# Recognition of a helical surface on an OmpH family protein

A protein surface that mixes hydrocarbon with charged and amide side chains poses a double problem: a partner must cover the nonpolar parts without depriving the neighbouring polar groups of hydrogen bonds. The target here, an OmpH family outer membrane protein from Roseateles, offered such a mixture along its helices. The binder was a 65-residue miniprotein with three helices.

Target sequence: MKTAITIAAVSLFAAMTGAAAQPLKIGFVDVQQVLQESAPSKAAGARLENEFGSRTKELQRLEARLREASEKLDKDAAVLSEEERGRRNRDLTNQKRELERRSREFQEDAERRQQEEQRVVKDRFDKAVKQVFEAEKYDLILQDNAPFRSAAVDVTKKVLDAMAAQK

Starting binder sequence: MSSISSAKKEMFDELFDLLKAINKAEEEADDKGGDDDDDKKAFKEAREAVYFFLFFMDFDFYISS

Predicted starting complex, target first:
């Protein structure tokens, strides 16, 4: 009876020490490559172009028309009455203020939309990294610049594939 | 306002100037009778790349190690 208890205790101790010797599984993700290659990032560029493309063109046309009207007034000033010159100057001033207002609004909208699109890509990236981490049982995934890394630790393609499979 | 915010605004202005330049080049190509679908796609892809660069420029990912 004492011999069987001793054998069981030694076997349990050996199993515990063997389990504690497992190496860590460390991954690395190249964030810059994810930003450049991920489908969500490319789609963000296309969405922003589709959303703002016509507004950019309209602002450009307004700037050109305002420039032309200003040049014409400068040429015509000597032959216009004081009253007509004053009216045209007021009209140009009002149009310039409107163009400036629209330009500021465009910049503010573009900045807001950029931040919204960055948030979408970040959320999808974080989800993909977590999925790879759990599915492949990583202990740690790093996201910093590591110019010397083996293919065994590089999870960038797995993260890109996971991001592409989301929806 | 921080100096980072001022630099970001300056780069925003440069990217908007680039968008206007792309649009002007497309208008000049159209005026010369350039109506090739490949040309239209090239101009659209150029604008998309500018918006992608704008998007990338201040991106900040935090994953603690």
């Amino acid at each position: 009876m004492k011999t069987a208890i001793t054998i069981a205790a030694v076997s349990l101790f050996a199993a515990m020490t063997g389990a504690a010797a497992q190496p860590l599984k460390i991954g690395f993700v190249d964030v810059q490559q994810v930003l450049q290659e991920s489908a969500p990032s490319k789609a963000a560029g296309a969405r922003l172009e589709n959303e703002f493309g016509s507004r950019t063109k309209e602002l450009q046309r307004l700037e050109a028309r305002l420039r032309e009207a200003s040049e014409k007034l400068d040429k015509d000033a000597a032959v216009l009455s004081e009253e007509e010159r004053g009216r045209r100057n007021r009209d140009l001033t009002n149009q310039k203020r409107e163009l400036e207002r629209r330009s500021r609004e465009f910049q503010e909208d573009a900045e807001r939309r950029q931040q919204e699109e960055q948030r979408v890509v970040k959320d999808r990236f974080d989800k993909a990294v977590k999925q790879v981490f759990e599915a492949e049982k990583y202990d740690l995934i790093l996201q910093d610049n590591a110019p010397f890394r083996s293919a065994a630790v590089d999870v960038t393609k797995k993260v890109l594939d996971a991001m592409a499979a989301q929806k | 306002m921080s100096s980072i915010s001022s630099a970001k605004k300056e780069m925003f202005d440069e990217l908007f100037d680039l968008l206007k330049a792309i649009n002007k080049a497309e208008e000049e190509a159209d005026d010369k009778g350039g109506d090739d679908d490949d040309d239209k796609k090239a101009f659209k892809e150029a604008r998309e790349a500018v918006y992608f660069f704008l998007f990338f420029m201040d991106f900040d990912f935090y994953i603690s190690s």

All structures and effects on binding were computed with a model, and none was measured. Each variant was made from, and compared with, the best design up to that point, called the template. Substitutions always refer to the binder.

## The nonpolar patch and neighbouring helices

The first substitution, p.Phe59Val, was predicted to be deleterious. In helix 3 of the binder, Phe59 had rested against target Leu35, Gln118, Val121 and Lys122. The variant could not be placed with confidence, but a short, branched valine probably could not span the surface that the ring had covered.

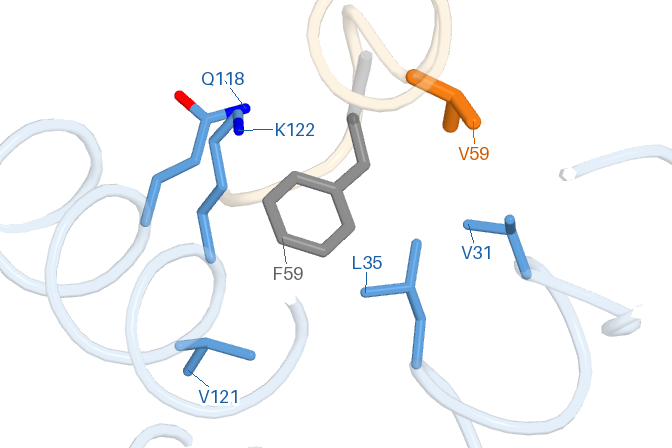
The p.Phe59Val substitution near target Leu35, Gln118, Val121 and Lys122, with the old side chain gray, the new one orange and target residues blue. Dashes in these pictures mark polar contacts in a single prediction; the description keeps to bonds found in a majority of the models.

With p.Phe12Ile/p.Phe16Ser/p.Glu48Ile, predicted affinity was lower. In helix 1, Phe12 had touched target Ala110 and Glu111, and Phe16 had met target Phe106; Glu48 in helix 2 had lain over target Gly45, Ala46 and Glu49. No reliable pose emerged. Losing both rings may have outweighed any relief of repulsion between the glutamates.

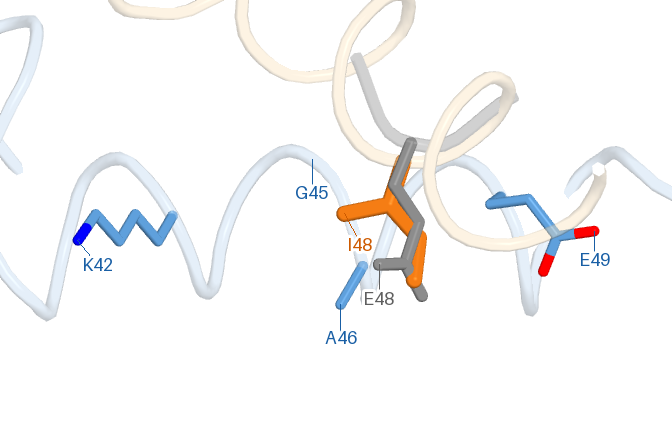
The p.Glu48Ile substitution, laid onto the template's pose, near target Gly45, Ala46 and Glu49.

The predicted effect of p.Phe56Tyr was negative. This helix 2 phenylalanine had contacted target Gln32 and Leu35. The variant's placement was uncertain, although an added hydroxyl would plausibly be costly to bury near a leucine.

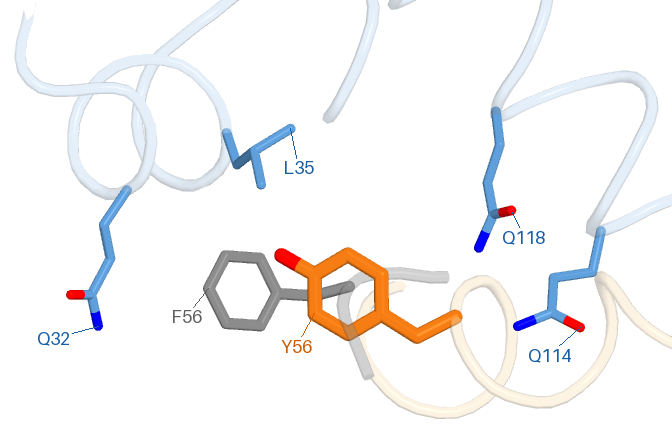
The p.Phe56Tyr substitution, laid onto the template's pose, near target Gln32 and Leu35.

For p.Phe56Leu/p.Ile63Trp, predicted affinity was much higher, and this variant became the template. Leu56 kept the contact with target Leu35 but not that with Gln32. In helix 3, Ile63 had touched target Phe125, Val129 and Gln143, whereas Trp63 spread over Val31, Leu35, Val121, Lys122 and Phe125, a largely nonpolar surface suited to a broad indole ring.

Elsewhere, binder Phe55 reached target Ser41, binder Phe52 left target Leu35, and the backbone of binder Met57 gained hydrogen bonds to target Gln114 and Gln118. The pair apparently reseated this region, so neither substitution could be credited alone.

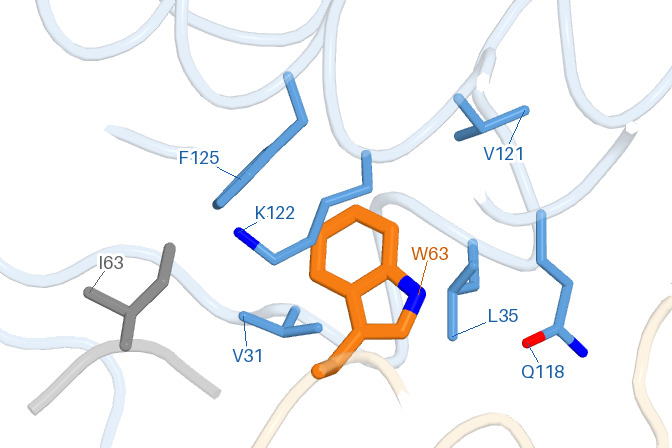
The p.Ile63Trp substitution, with the old binder laid onto the new pose, near target Val31, Leu35, Val121, Lys122 and Phe125.

## Helix 2 and the polar rim

The combination p.Glu27Arg/p.Tyr51Glu/p.Phe55Met was predicted to be strongly deleterious. Glu27 in helix 1 had formed a salt bridge with target Arg61. In helix 2, Tyr51 had covered target Gly45, Leu48, Glu49 and Phe52, while Phe55 had nestled among target Ser41, Ala44, Glu117, Gln118 and Val121. The model found no dependable arrangement; likely liabilities were like charges near Arg61 and Glu49 and the loss of both rings.

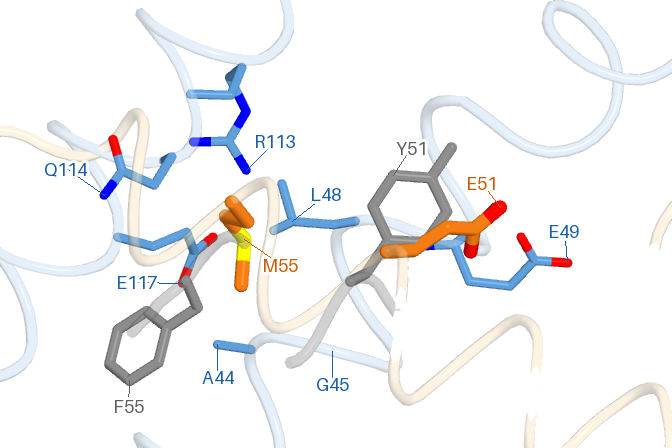
The p.Phe55Met and p.Tyr51Glu substitutions, laid onto the template's pose, near target Ala44, Leu48, Glu49 and Glu117.

On its own, p.Tyr62Asp had a large negative predicted effect. Tyr62 in helix 3 had both leaned on and hydrogen-bonded to target Gln115. The new pose was unresolved, but aspartate presumably lacked the reach and flat surface needed to do the same.

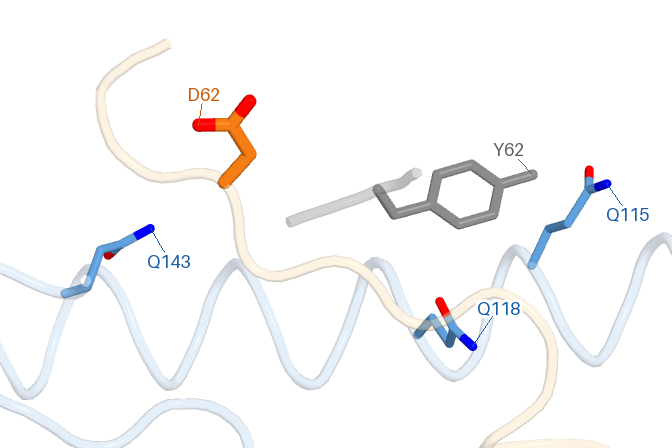
The p.Tyr62Asp substitution, laid onto the template's pose, near target Gln115, Gln118 and Gln143.

Predicted affinity was lower with p.Asn23Asp. Asn23 in helix 1 had touched target Lys57 and Gln60, and aspartate retained only Lys57, without forming a salt bridge. Binder Phe16 and Leu19 gained contacts with target Gln60 and Thr56, respectively, but binder Lys20 approached the like charge of target Arg67. The bridge from binder Glu27 to target Arg61 disappeared, as did the backbone hydrogen bond from binder Leu54 to target Gln114. Exchanging an amide for a carboxylate seemed to have shifted the binder unfavourably.

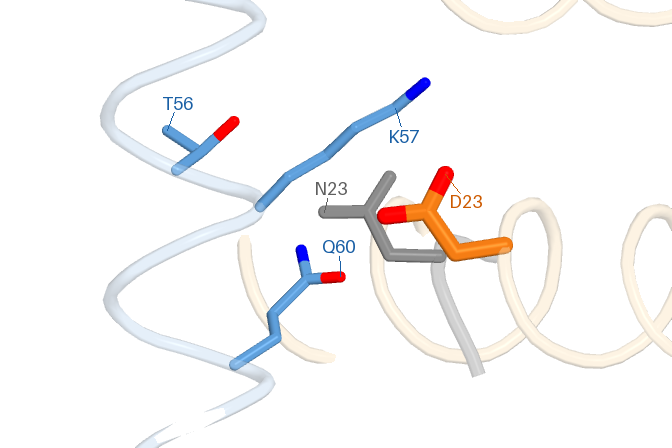
The p.Asn23Asp substitution near target Thr56, Lys57 and Gln60.

## Aromatic and charged side chains across the binding face

The pair p.Phe12Tyr/p.Phe59His gave much lower predicted affinity. In the template, Phe12 had lain against target Gln107, Ala110 and Glu111, and Phe59 against target Leu35 and Gln118. The variant had no trustworthy pose. Both rings became more polar, which may have been especially costly beside Leu35, though the effects were not separated.

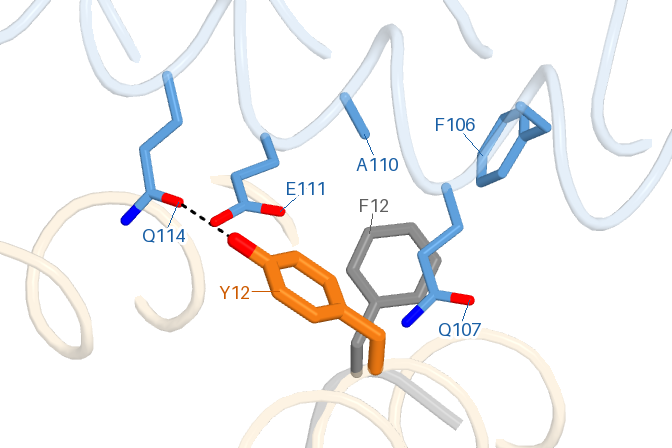
The p.Phe12Tyr substitution near target Phe106, Gln107, Ala110 and Glu111.

For p.Lys8Arg/p.Phe16Ile/p.Arg47Lys, the predicted effect was strongly negative. In helix 1, Lys8 had touched target Glu111, and Phe16 had contacted target Thr56, Leu59 and Phe106. Arg47 in helix 2 had paired with target Glu49, close to the like charge of target Lys57. Although all charges were preserved, the binder could not be positioned reliably, suggesting that the shape of the ring or of the basic side chains mattered.

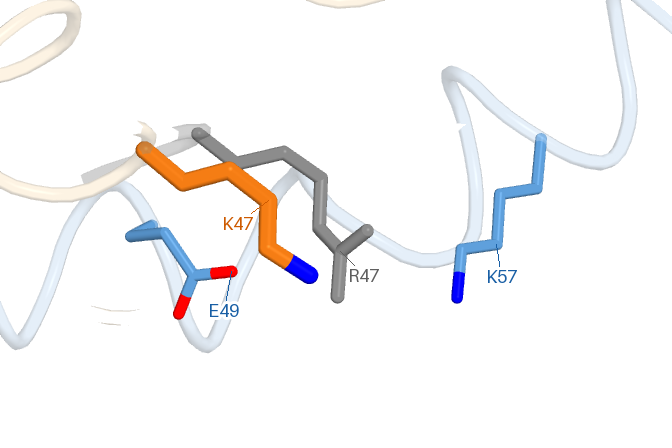
The p.Arg47Lys substitution near target Glu49 and Lys57.

The variant p.Asn23Gln/p.Phe55Ala was predicted to be highly deleterious. Glutamine lengthened the amide side chain beside target Lys57 and Gln60, while alanine removed the ring that had sat between target Ala44 and Val121. An unfilled space there was a plausible cause, but the pose was uncertain and the change at position 23 could also have contributed.

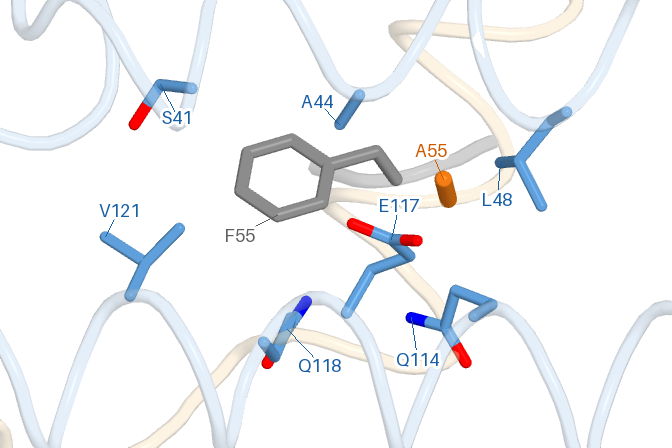
The p.Phe55Ala substitution, laid onto the template's pose, near target Ser41, Ala44, Glu117, Gln118 and Val121.

Much lower affinity was predicted for p.Lys20Arg/p.Glu48Gln/p.Leu56His. Lys20 in helix 1 had touched target Gln60 and formed a salt bridge with target Glu63; Glu48 had covered target Gly45, Ala46 and Glu49; and Leu56 had met target Leu35. No convincing complex was obtained. Histidine, like tyrosine earlier, may have been too polar for position 56, although the other substitutions could not be excluded.

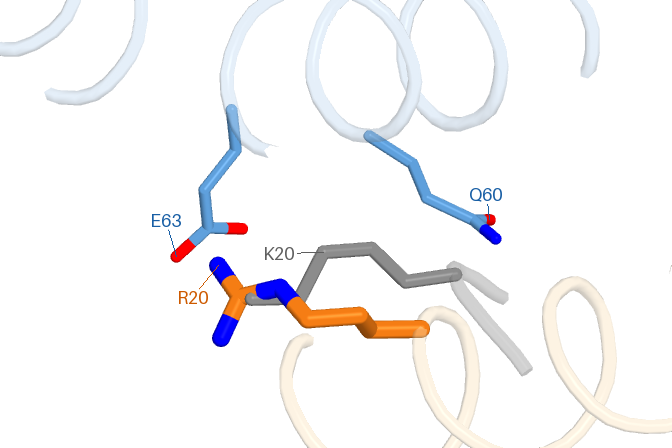
The p.Lys20Arg substitution near target Gln60 and Glu63.

With p.Tyr51Ala/p.Met57Phe/p.Trp63Leu, the predicted effect was negative and large. Tyr51 and Trp63 had covered the nonpolar areas around target Leu48 and Val31, respectively, and Met57, in the loop after helix 2, had bonded through its backbone to target Gln114 and Gln118. The variant's position remained undefined. Shrinking both aromatic residues probably sacrificed packing, and the new ring may have disturbed the loop.

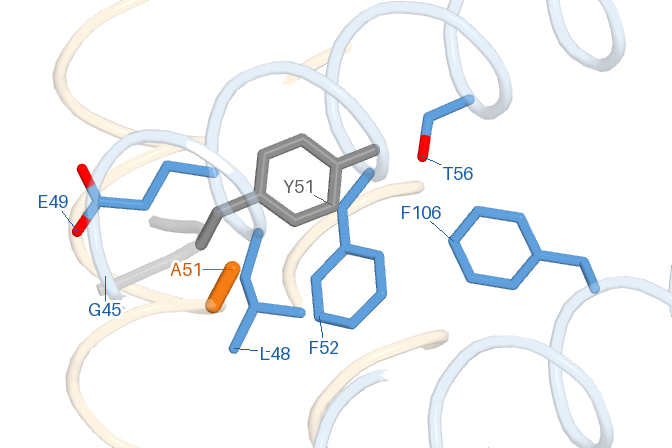
The p.Tyr51Ala substitution near target Gly45, Leu48, Glu49, Phe52 and Phe106.

The helix 2 combination p.Lys41Ala/p.Glu48Thr/p.Tyr51Phe was predicted to be beneficial and was adopted as the template. Neither residue at position 41 made steady contact with the target. Thr48 stayed on target Gly45 and Ala46 but no longer touched Glu49, which gained a salt bridge with binder Lys44. Phe51 kept the contacts of tyrosine and added target Phe106, while binder Asn23 gained hydrogen bonds to the side chain and backbone of target Thr56.

A plain ring probably suited the nonpolar surroundings, and a compact threonine the small residues opposite. Removing the charge at position 48 was no guarantee, since isoleucine and glutamine had appeared in variants with lower predicted affinity. No single substitution was isolated.

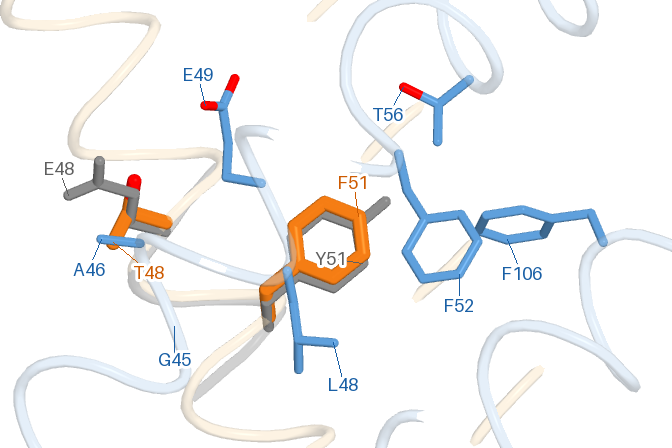
The p.Tyr51Phe and p.Glu48Thr substitutions near target Gly45, Ala46, Leu48, Glu49, Phe52 and Phe106.

## The loops and the outer helices

The substitution p.Phe61Ser was predicted to be neutral and was not retained. Although this helix 3 phenylalanine had touched the target in the starting design, it had no steady contact in the template, and neither did serine. Binder Tyr62 gained a contact with target Lys122. The ring had apparently become dispensable in this pose.

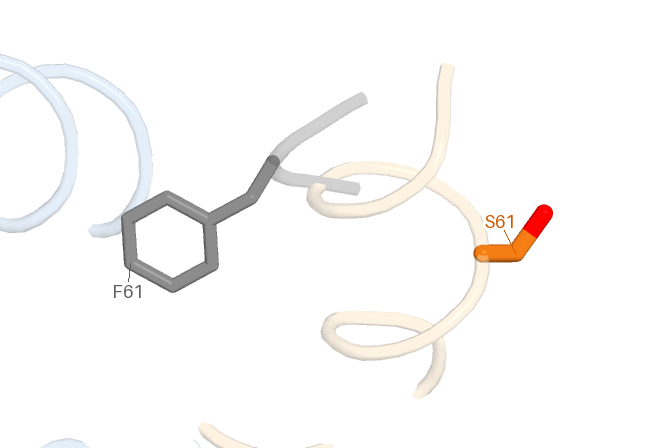
The p.Phe61Ser substitution, with the old binder laid onto the new pose and no target residue close enough to be drawn.

For p.Asp35Leu, the predicted effect was positive, making this variant the template. Position 35 of the binder lay in the acidic loop between helices 1 and 2, and neither residue engaged the target steadily. Binder Glu27 gained a hydrogen bond to target Gln60, while binder Lys24 came near the like charge of target Arg67. These contacts did not clearly explain the gain, which may have arisen indirectly through the loop.

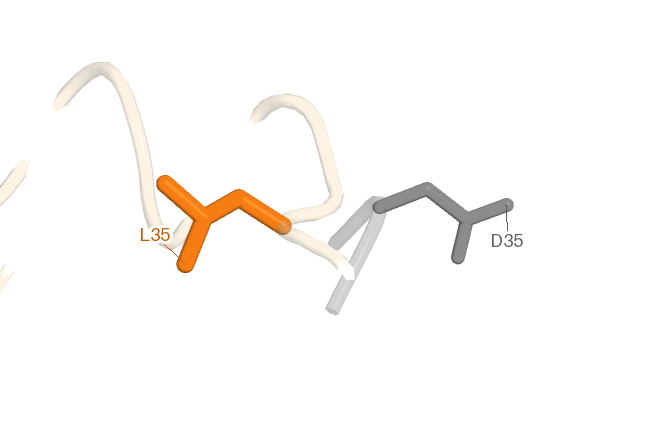
The p.Asp35Leu substitution, with no target residue close enough to be drawn.

Predicted affinity was far lower for p.Phe12Tyr/p.Arg47Ile/p.Phe59Tyr. Phe12 had contacted target Phe106, Gln107, Ala110 and Glu111; Arg47 had bridged to target Glu49; and Phe59 had covered target Leu35, Gln118 and Val121. The binding geometry could not be established. Isoleucine could not supply the salt bridge, and the added hydroxyls may have been poorly accommodated.

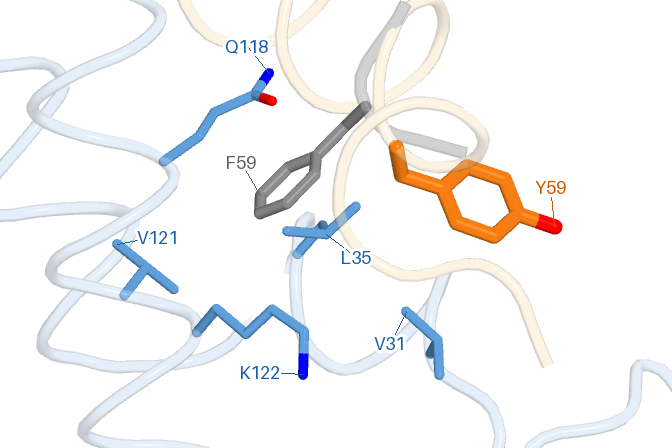
The p.Phe59Tyr substitution near target Val31, Leu35, Gln118, Val121 and Lys122.

Predicted affinity was essentially unchanged by p.Lys8Phe/p.Phe12Arg/p.Asp60Asn, and the template was kept. Lys8 had only grazed target Glu111, Gln114 and Gln115, and Phe8 made no steady contact. Arg12 traded the ring's broad packing for a salt bridge with target Glu111. In helix 3, Asn60 hydrogen-bonded to target Gln32, where aspartate had lacked a steady partner.

Binder Phe16 moved from target Leu59 toward Gln107 and Ala110, binder Leu19 met target Thr56, and binder Lys20 lost packing against target Gln60 and Glu63. Gains and losses apparently balanced, so a ring was not indispensable at position 12.

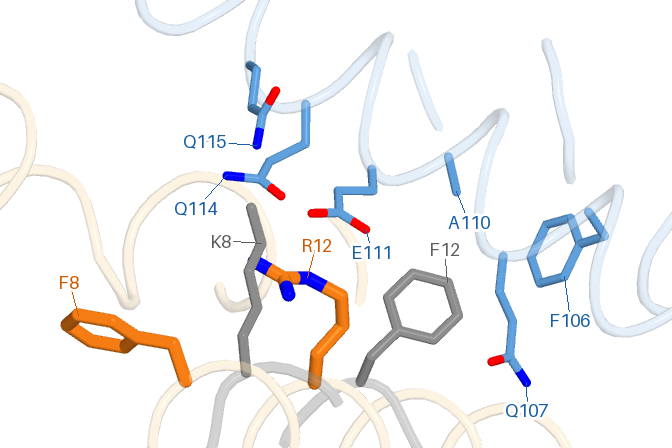
The p.Phe12Arg and p.Lys8Phe substitutions near target Phe106, Gln107, Ala110, Glu111, Gln114 and Gln115.

The pair p.Lys24Asp/p.Asp58Asn was predicted to be deleterious. In helix 1, Asp24 removed the like-charge approach to target Arg67 but found no steady partner. In the loop after helix 2, Asp58 had skimmed target Gln118, and Asn58 only brushed Gln114 and Gln118. Binder Leu19 gained contact with target Thr56, but binder Asn23 lost its hydrogen bonds there, and binder Lys20 lost packing against target Glu63. Those losses may have outweighed the relieved repulsion.

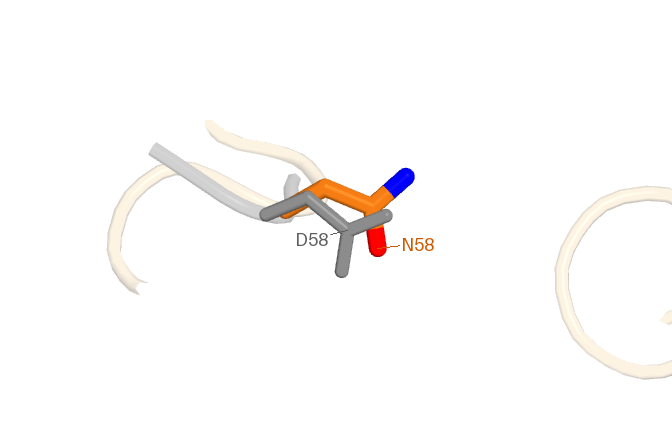
The p.Asp58Asn substitution, with no target residue close enough to be drawn.

## The assembled interface

The best design carried p.Asp35Leu/p.Lys41Ala/p.Glu48Thr/p.Tyr51Phe/p.Phe56Leu/p.Ile63Trp. Its interface was modelled with confidence, and its predicted affinity was much higher than that of the starting binder.

Final binder sequence: MSSISSAKKEMFDELFDLLKAINKAEEEADDKGGLDDDDKAAFKEARTAVFFFLFLMDFDFYWSS

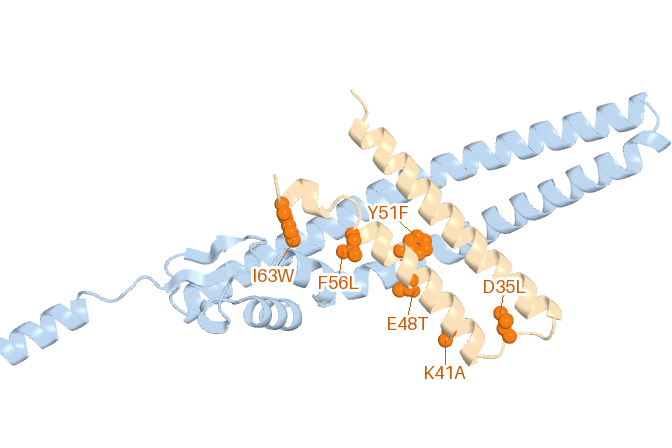
The whole final complex, with the target pale blue, the binder pale orange and side chains that differ from the start as orange spheres.

The predictions favoured a nonpolar centre on the binder: Phe51 against target Leu48, Phe52 and Phe106; Phe55 between target Ala44 and Val121; Leu56 and Phe59 on target Leu35; and Phe16 against target Leu59 and Phe106. A compact Thr48 fitted over target Gly45 and Ala46. Keeping Tyr62 was favoured, and Trp63 arrived with the largest predicted gain, although neither featured among the final model's contacts. Position 12 accommodated phenylalanine or, alongside other substitutions, arginine.

Around this centre, the predictions favoured matched polar groups: binder Lys20 with target Glu63, binder Glu26 with target Lys57, binder Lys44 and Arg47 with target Glu49, and a neutral binder Asn23 with target Thr56. The binder backbone from Leu54 to Met57 engaged target Gln114 and Gln118. Allowing that many substitutions were tested only in combination, the changes to avoid were shrinking the rings at binder positions 16, 51, 55 and 59, adding polar rings at 56 or 59, and placing aspartate at 23 or 62.